# A minibinder against a bacterial carboxymuconolactone decarboxylase-like protein

A single lysine stood out on the helical surface of this target, a bacterial carboxymuconolactone decarboxylase-like domain-containing protein. It offered a binder both a hydrocarbon stem to rest against and a charged tip to pair with.

Target sequence: MPYNYKKQNGELMSVMSQGEKFIHQSPVNDELSALIKLLISKINGCHYCVDIHKKELKELGVTQMKIDEVLSFRHLDLFTDQEKVTLEFAEMLNSIKDFKKFEIIDRLKSFYDEEQIIDLVFVVNQINGWNRLNIISDRL

Starting minibinder, 63 residues: DEELKRRLLEVIRRARDEEEGFLAALDFLVDNMPGDFGFYLFIYVRTGSLEEAARRLFAFRAQ

Co-folded model of the target and the binder:
Amino acid sequence: MPYNYKKQNGELMSVMSQGEKFIHQSPVNDELSALIKLLISKINGCHYCVDIHKKELKELGVTQMKIDEVLSFRHLDLFTDQEKVTLEFAEMLNSIKDFKKFEIIDRLKSFYDEEQIIDLVFVVNQINGWNRLNIISDRL
Amino acid sequence: DEELKRRLLEVIRRARDEEEGFLAALDFLVDNMPGDFGFYLFIYVRTGSLEEAARRLFAFRAQ
Repeated sequence: MPYNYKKQNGELMSVMSQGEKFIHQSPVNDELSALIKLLISKINGCHYCVDIHKKELKELGVTQMKIDEVLSFRHLDLFTDQEKVTLEFAEMLNSIKDFKKFEIIDRLKSFYDEEQIIDLVFVVNQINGWNRLNIISDRL
Repeated sequence: DEELKRRLLEVIRRARDEEEGFLAALDFLVDNMPGDFGFYLFIYVRTGSLEEAARRLFAFRAQ
């Protein structure tokens, strides 16, 4: 049987779980965190992660329309101005080698303090970690 | 689903501490309900309870 990190690496799973606890306890609310995770999972092509974060958003009471339209966040009034800038930042950060327009940080400061901006960075790190783990694990 | 719920709760309750229970629950879900592993973790983090997370997972599935 191929290596399955979820069964065979309890230490890694504990690390990932602590990351989730950190995000939940942070000022970044659960709905926004789940929207970031859904968006990034769609961009990275992690279908398992997409399904999970759709379930999370449904559990949180988010409408199916908002869930289905997350890739179109820039163009829809379903998303608040805060959500729009946050999702734009997450998308830009996800392509870190292309991230050169730092004026978005000033736009974030309309909604967040500096500690909260770093918390948003961690949300993107955490979902990328899950996406990479699951995409590679599915190929073993 | 009632049998799977009973078995998951049993695995959690047999554990000597929360960390052991967490890893045992994840192992059970990987084997029996792999599509629900990540959603279980989401609920567990929000509730702080392995058993409450199990109850909510199965309530969600019944919808």

Every structure here was computed, and every statement about binding was drawn from those models, without measurement.

The lysine, target K55, met the binder's third helix, while the second helix lay along the target from K6 to S17. Each variant was built on, and compared with, the best design so far, called the working design.

## The K55 patch and the edge of the site

The binder substitution F39D was predicted to weaken binding greatly. The phenylalanine had rested against target K55, E56 and E59. Aspartate formed a salt bridge with K55, but binder G35 and D36 lost their bonds to that lysine. Placing a carboxylate beside the target's glutamates probably added to the cost.

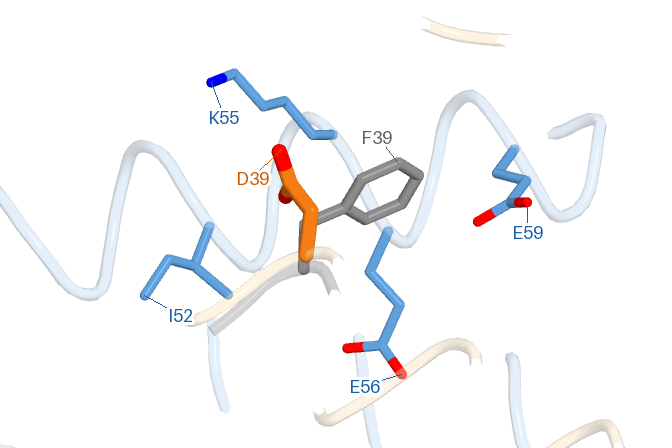
F39D, with the old side chain in gray, the new one in orange, and target I52, K55, E56 and E59 in blue. Throughout, dashed lines are the polar contacts of just the one model drawn; the description keeps to bonds found in a majority of the models.

Together, F37L and G38P gave a far poorer predicted binder. Binder F37 had covered target K6 and M13, and the G38 backbone had hydrogen-bonded to target Y48. The variant could not be placed reliably on the target. Proline restricts the backbone and lacks an amide hydrogen, but either substitution could have been responsible.

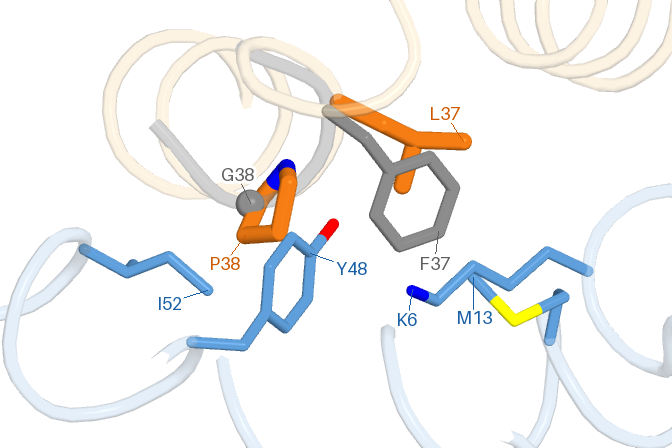
F37L and G38P with target K6, M13, Y48 and I52.

E19Q left predicted binding about the same and was not kept. Glutamate had only grazed target S14, whereas glutamine hydrogen-bonded to it. A peripheral hydrogen bond may gain little, since water can satisfy the same groups.

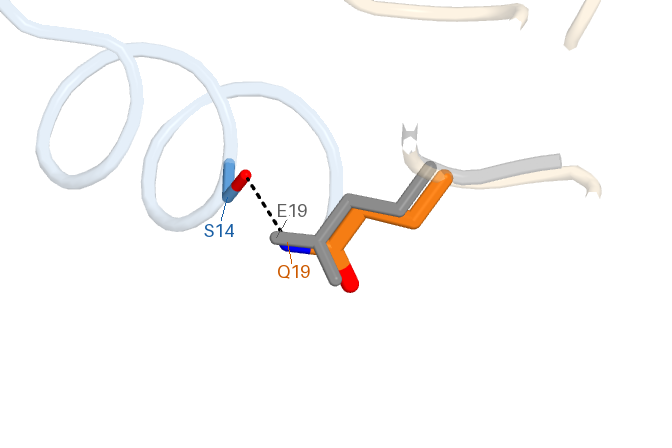
E19Q with target S14.

F39V came out level in the prediction, so phenylalanine stayed. Valine touched only target K55, while binder I43 picked up contact with target E59. A smaller nonpolar side chain seemed to be tolerated here, perhaps because its neighbor covered part of the vacated surface.

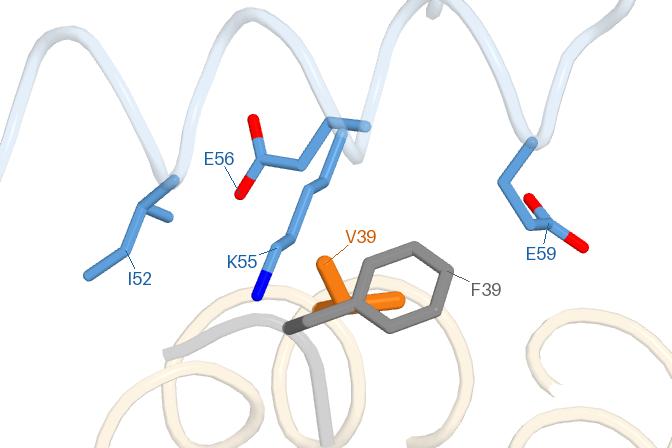
F39V with target I52, K55, E56 and E59.

L23F was predicted to bind better and entered the working design. Both leucine and phenylalanine lay against target G10. Glycine leaves a shallow hollow on a helix, which a broad ring may cover more fully, although the contact partner did not change.

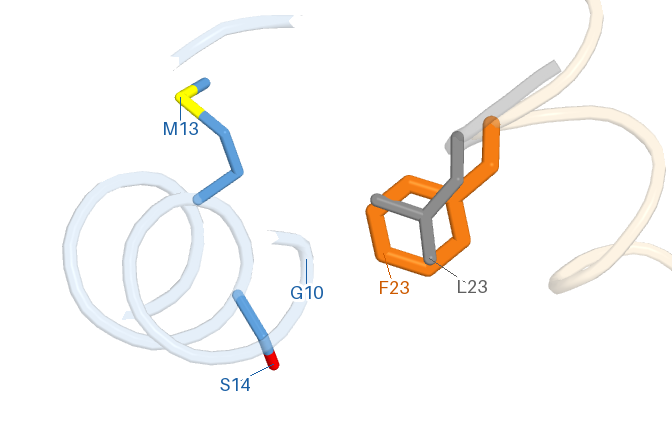
L23F with target G10, M13 and S14.

## The surface around target E56 and E59

The variant carrying D36S and F42P came out behind in the prediction. Serine gave up the salt bridge to target K55, and proline touched only target E56, where phenylalanine had also reached E59 and L60. Proline may have distorted the helix as well, but the two effects could not be separated.

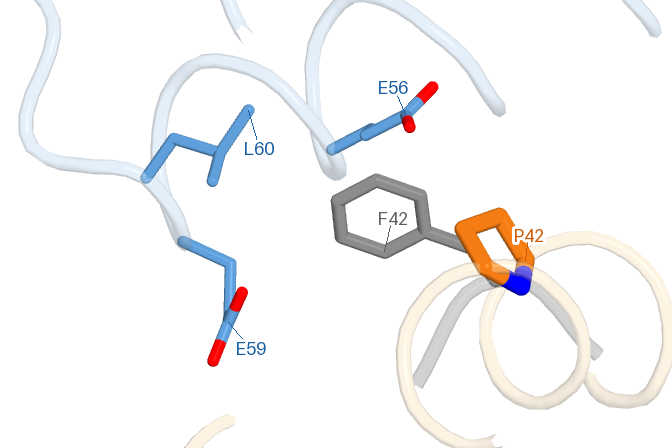
F42P with target E56, E59 and L60.

F42Q was predicted to strengthen binding and was carried forward. Glutamine gave up the ring's contacts with target E59 and L60, but hydrogen-bonded to target E20 and K37 and lay against H53 and E56. Binder R46 exchanged its salt bridge with target D30 for bridges to E56 and E59, and binder R56 also paired with E59. This charged region apparently suited an amide, which can both donate and accept hydrogen bonds.

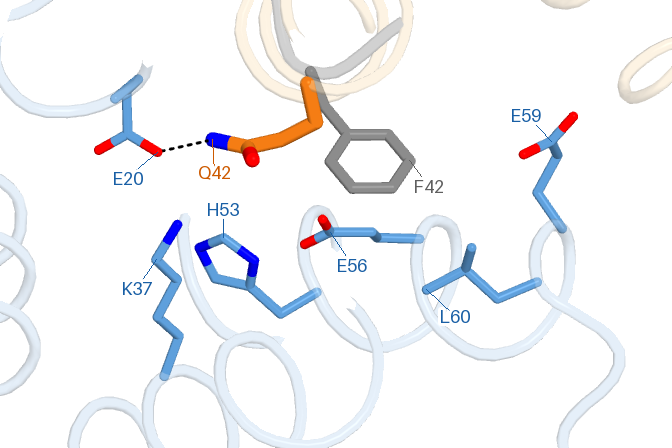
F42Q with target E20, K37, H53, E56, E59 and L60.

Combining D27H with R46V produced a poorer predicted binder. Histidine hydrogen-bonded to the backbone of target K7, which aspartate only brushed in this working design. Valine kept contact with target H24 but lost arginine's reach to D30 and L60 and its salt bridges to E56 and E59. Those losses plausibly outweighed the gain, though neither substitution was tested alone.

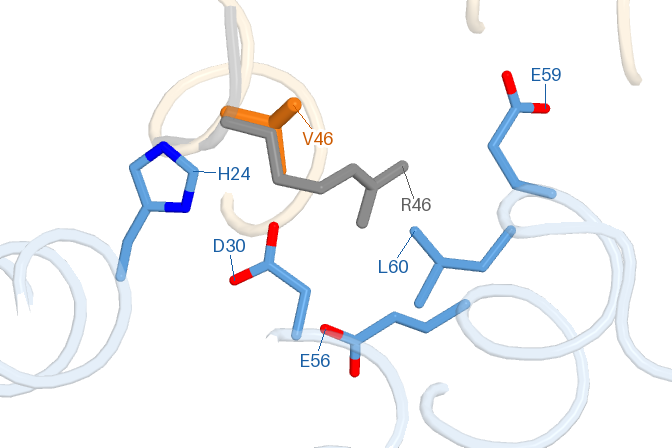
R46V with target H24, D30, E56, E59 and L60.

With F37L and F39M, the design was predicted to bind much worse. Leucine lost target M13, methionine lost target E56, and the backbone bond from binder G38 to target Y48 disappeared. Both variants containing F37L had now fared badly, which suggested a need for that ring, but each had carried a second change.

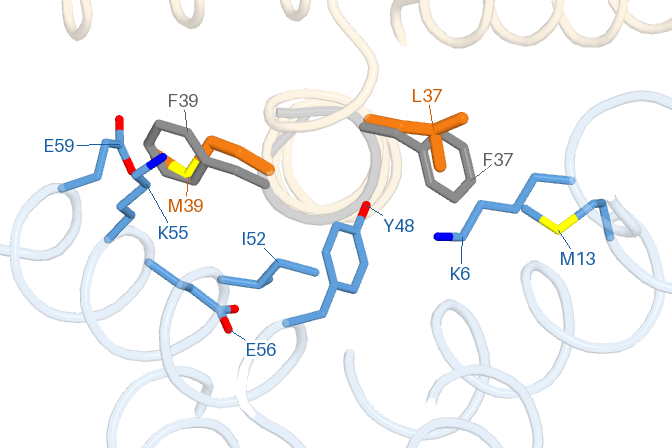
F37L and F39M with target K6, M13, Y48, K55, E56 and E59.

R46N fell behind the working design in the prediction. Asparagine hydrogen-bonded to target E56, but the salt bridges were gone, as were the contacts with target H24, D30 and L60. A short, neutral side chain seemed a poor replacement for a long, positive one on this acidic surface.

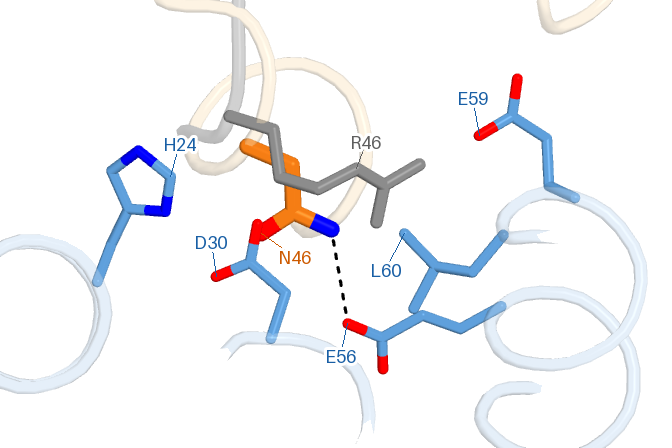
R46N with target H24, D30, E56, E59 and L60.

## Around target K55 and M13

G35D made a better predicted binder and joined the working design. By this stage the glycine only skimmed target Y48, D51, I52 and K55, and aspartate restored a backbone hydrogen bond to K55. Aspartate often stabilizes the beginning of a helix, so it may have steadied this segment while bringing negative charge near the lysine.

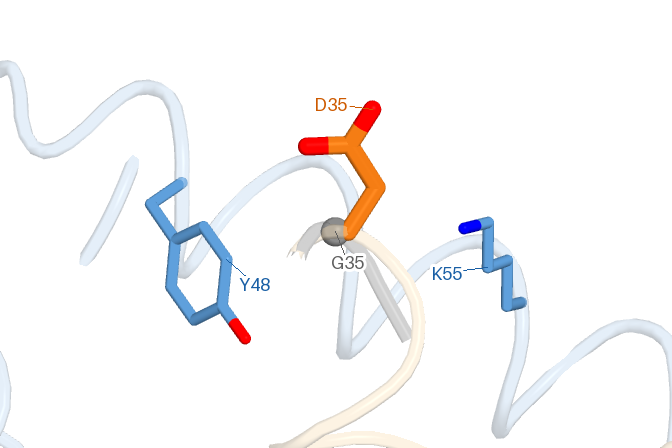
G35D with target Y48 and K55.

L26M made no appreciable difference to the prediction and was set aside. Leucine and methionine each made only glancing contact with target M13, so the more flexible chain appeared to find nothing new.

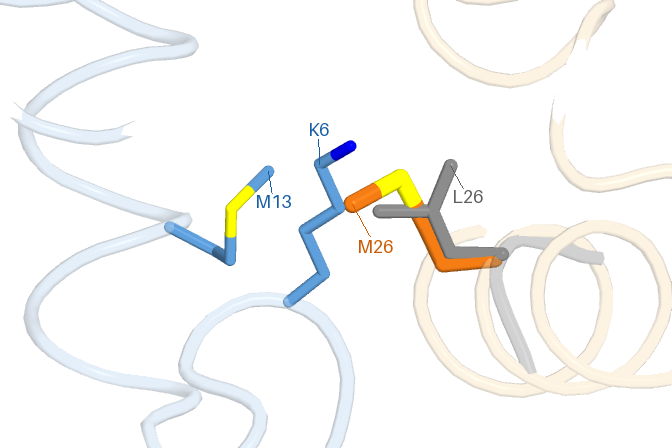
L26M with target K6 and M13.

F39N came out far behind in the prediction. Asparagine hydrogen-bonded to the backbone of target I52 and still touched K55, but no longer reached E56 or E59. Binder D35 and D36 also lost their bonds to K55. The resemblance to F39D, set against the tolerated valine, suggested that nonpolar character mattered more than size here.

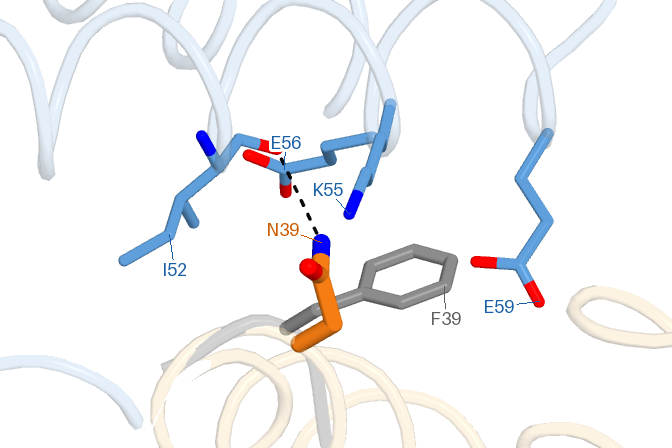
F39N with target I52, K55, E56 and E59.

## The flanks at target K7 and H24

V30A and I43L together were predicted to strengthen binding, and both were kept. Alanine retained contact with target K7 while losing K6, and binder D31 now settled against K7. Leucine reached target E59, where isoleucine had made no consistent contact. A closer fit at either position could have explained the gain.

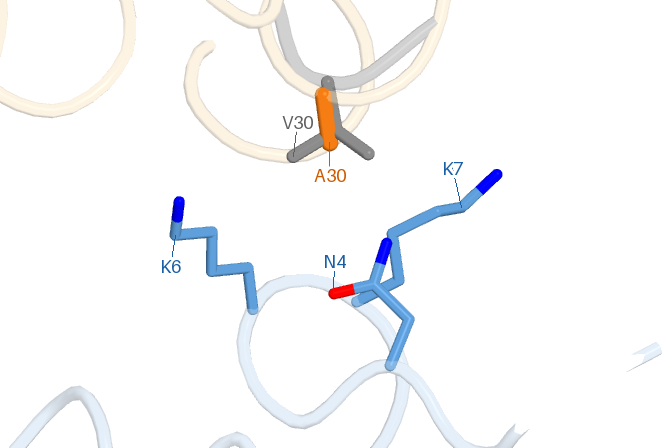
V30A with target N4, K6 and K7.

D31A was predicted to bind worse. Aspartate had lain against target K7 and formed a salt bridge with it, whereas alanine scarcely reached it. The bridge from binder D27 to K7 vanished too, suggesting that the two aspartates held this lysine jointly.

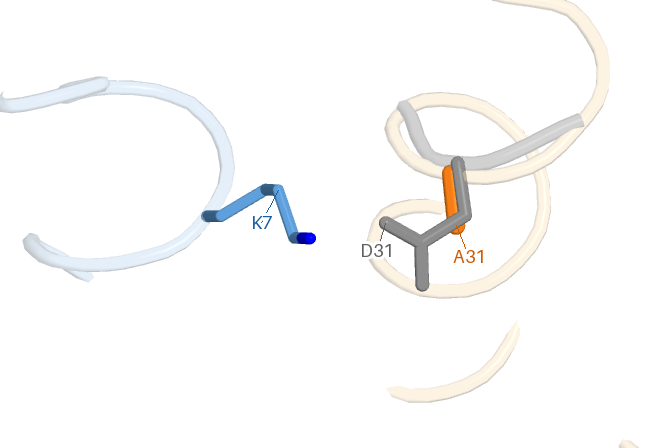
D31A with target K7.

Pairing D31Y with R56H was predicted to weaken binding sharply. Tyrosine still leaned on target K7 and histidine hydrogen-bonded to target E59, but neither preserved the earlier salt bridge, and binder D27 again lost its own. Removing charge pairs in separate parts of the interface may explain the size of the drop.

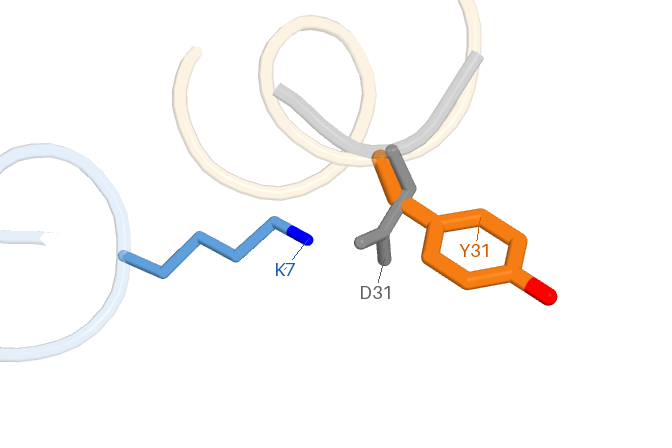
D31Y with target K7.

R46Y was a poorer predicted binder. Tyrosine preserved the contacts with target H24, D30 and L60 and hydrogen-bonded to E56, but lacked the salt bridge to E59. Since most of the packing survived, the result pointed to the value of arginine's charge.

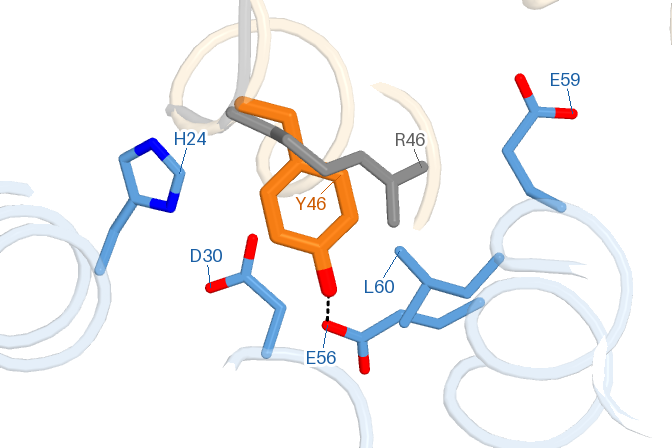
R46Y with target H24, D30, E56, E59 and L60.

D35P with V45S came out behind in the prediction. Proline kept the backbone hydrogen bond to target K55 but removed a negative charge. Serine stayed against target E20 and K21 while losing valine's contact with H24. Either loss might have mattered, and new contacts elsewhere did not appear to compensate.

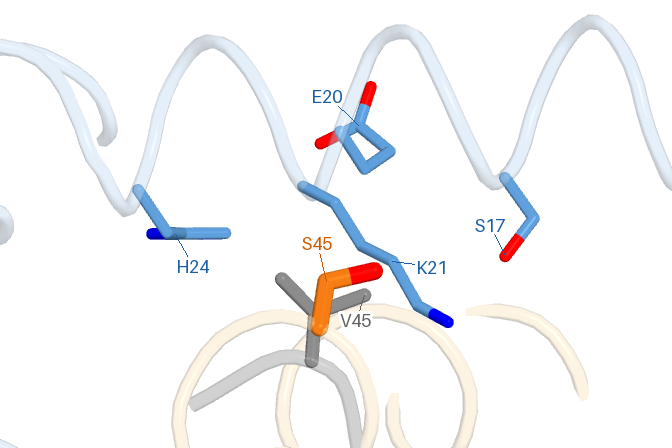
V45S with target S17, E20, K21 and H24.

## The whole interface

The best design carried L23F, V30A, G35D, F42Q and I43L. It was predicted to bind far better than the starting design, with a confidently modelled interface.

Final sequence: DEELKRRLLEVIRRARDEEEGFFAALDFLADNMPDDFGFYLQLYVRTGSLEEAARRLFAFRAQ

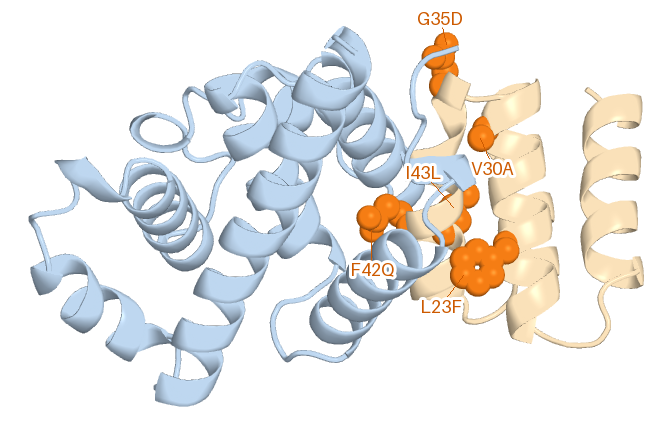
The final complex, with the target in pale blue, the binder in pale orange, and side chains that differ from the start as orange spheres.

The predictions favored a binder that matched the target's charges: aspartates at binder positions 27 and 31 for target K7, aspartates at 35 and 36 near target K55, and arginines at 46 and 56 for target E59. At binder position 42 they preferred a hydrogen-bonding glutamine, facing target E20, to phenylalanine.

They also favored an aromatic ring at binder position 23 over target G10, and phenylalanine or valine at 39 against target K55. Support for binder A30, D36, F37, G38, L43, V45 and R56, as for D27, was less certain because those positions changed only in paired substitutions. The changes to avoid, by these predictions, were a small polar or acidic residue at 39, loss of the charge at 31 or 46, and probably new prolines in the third helix.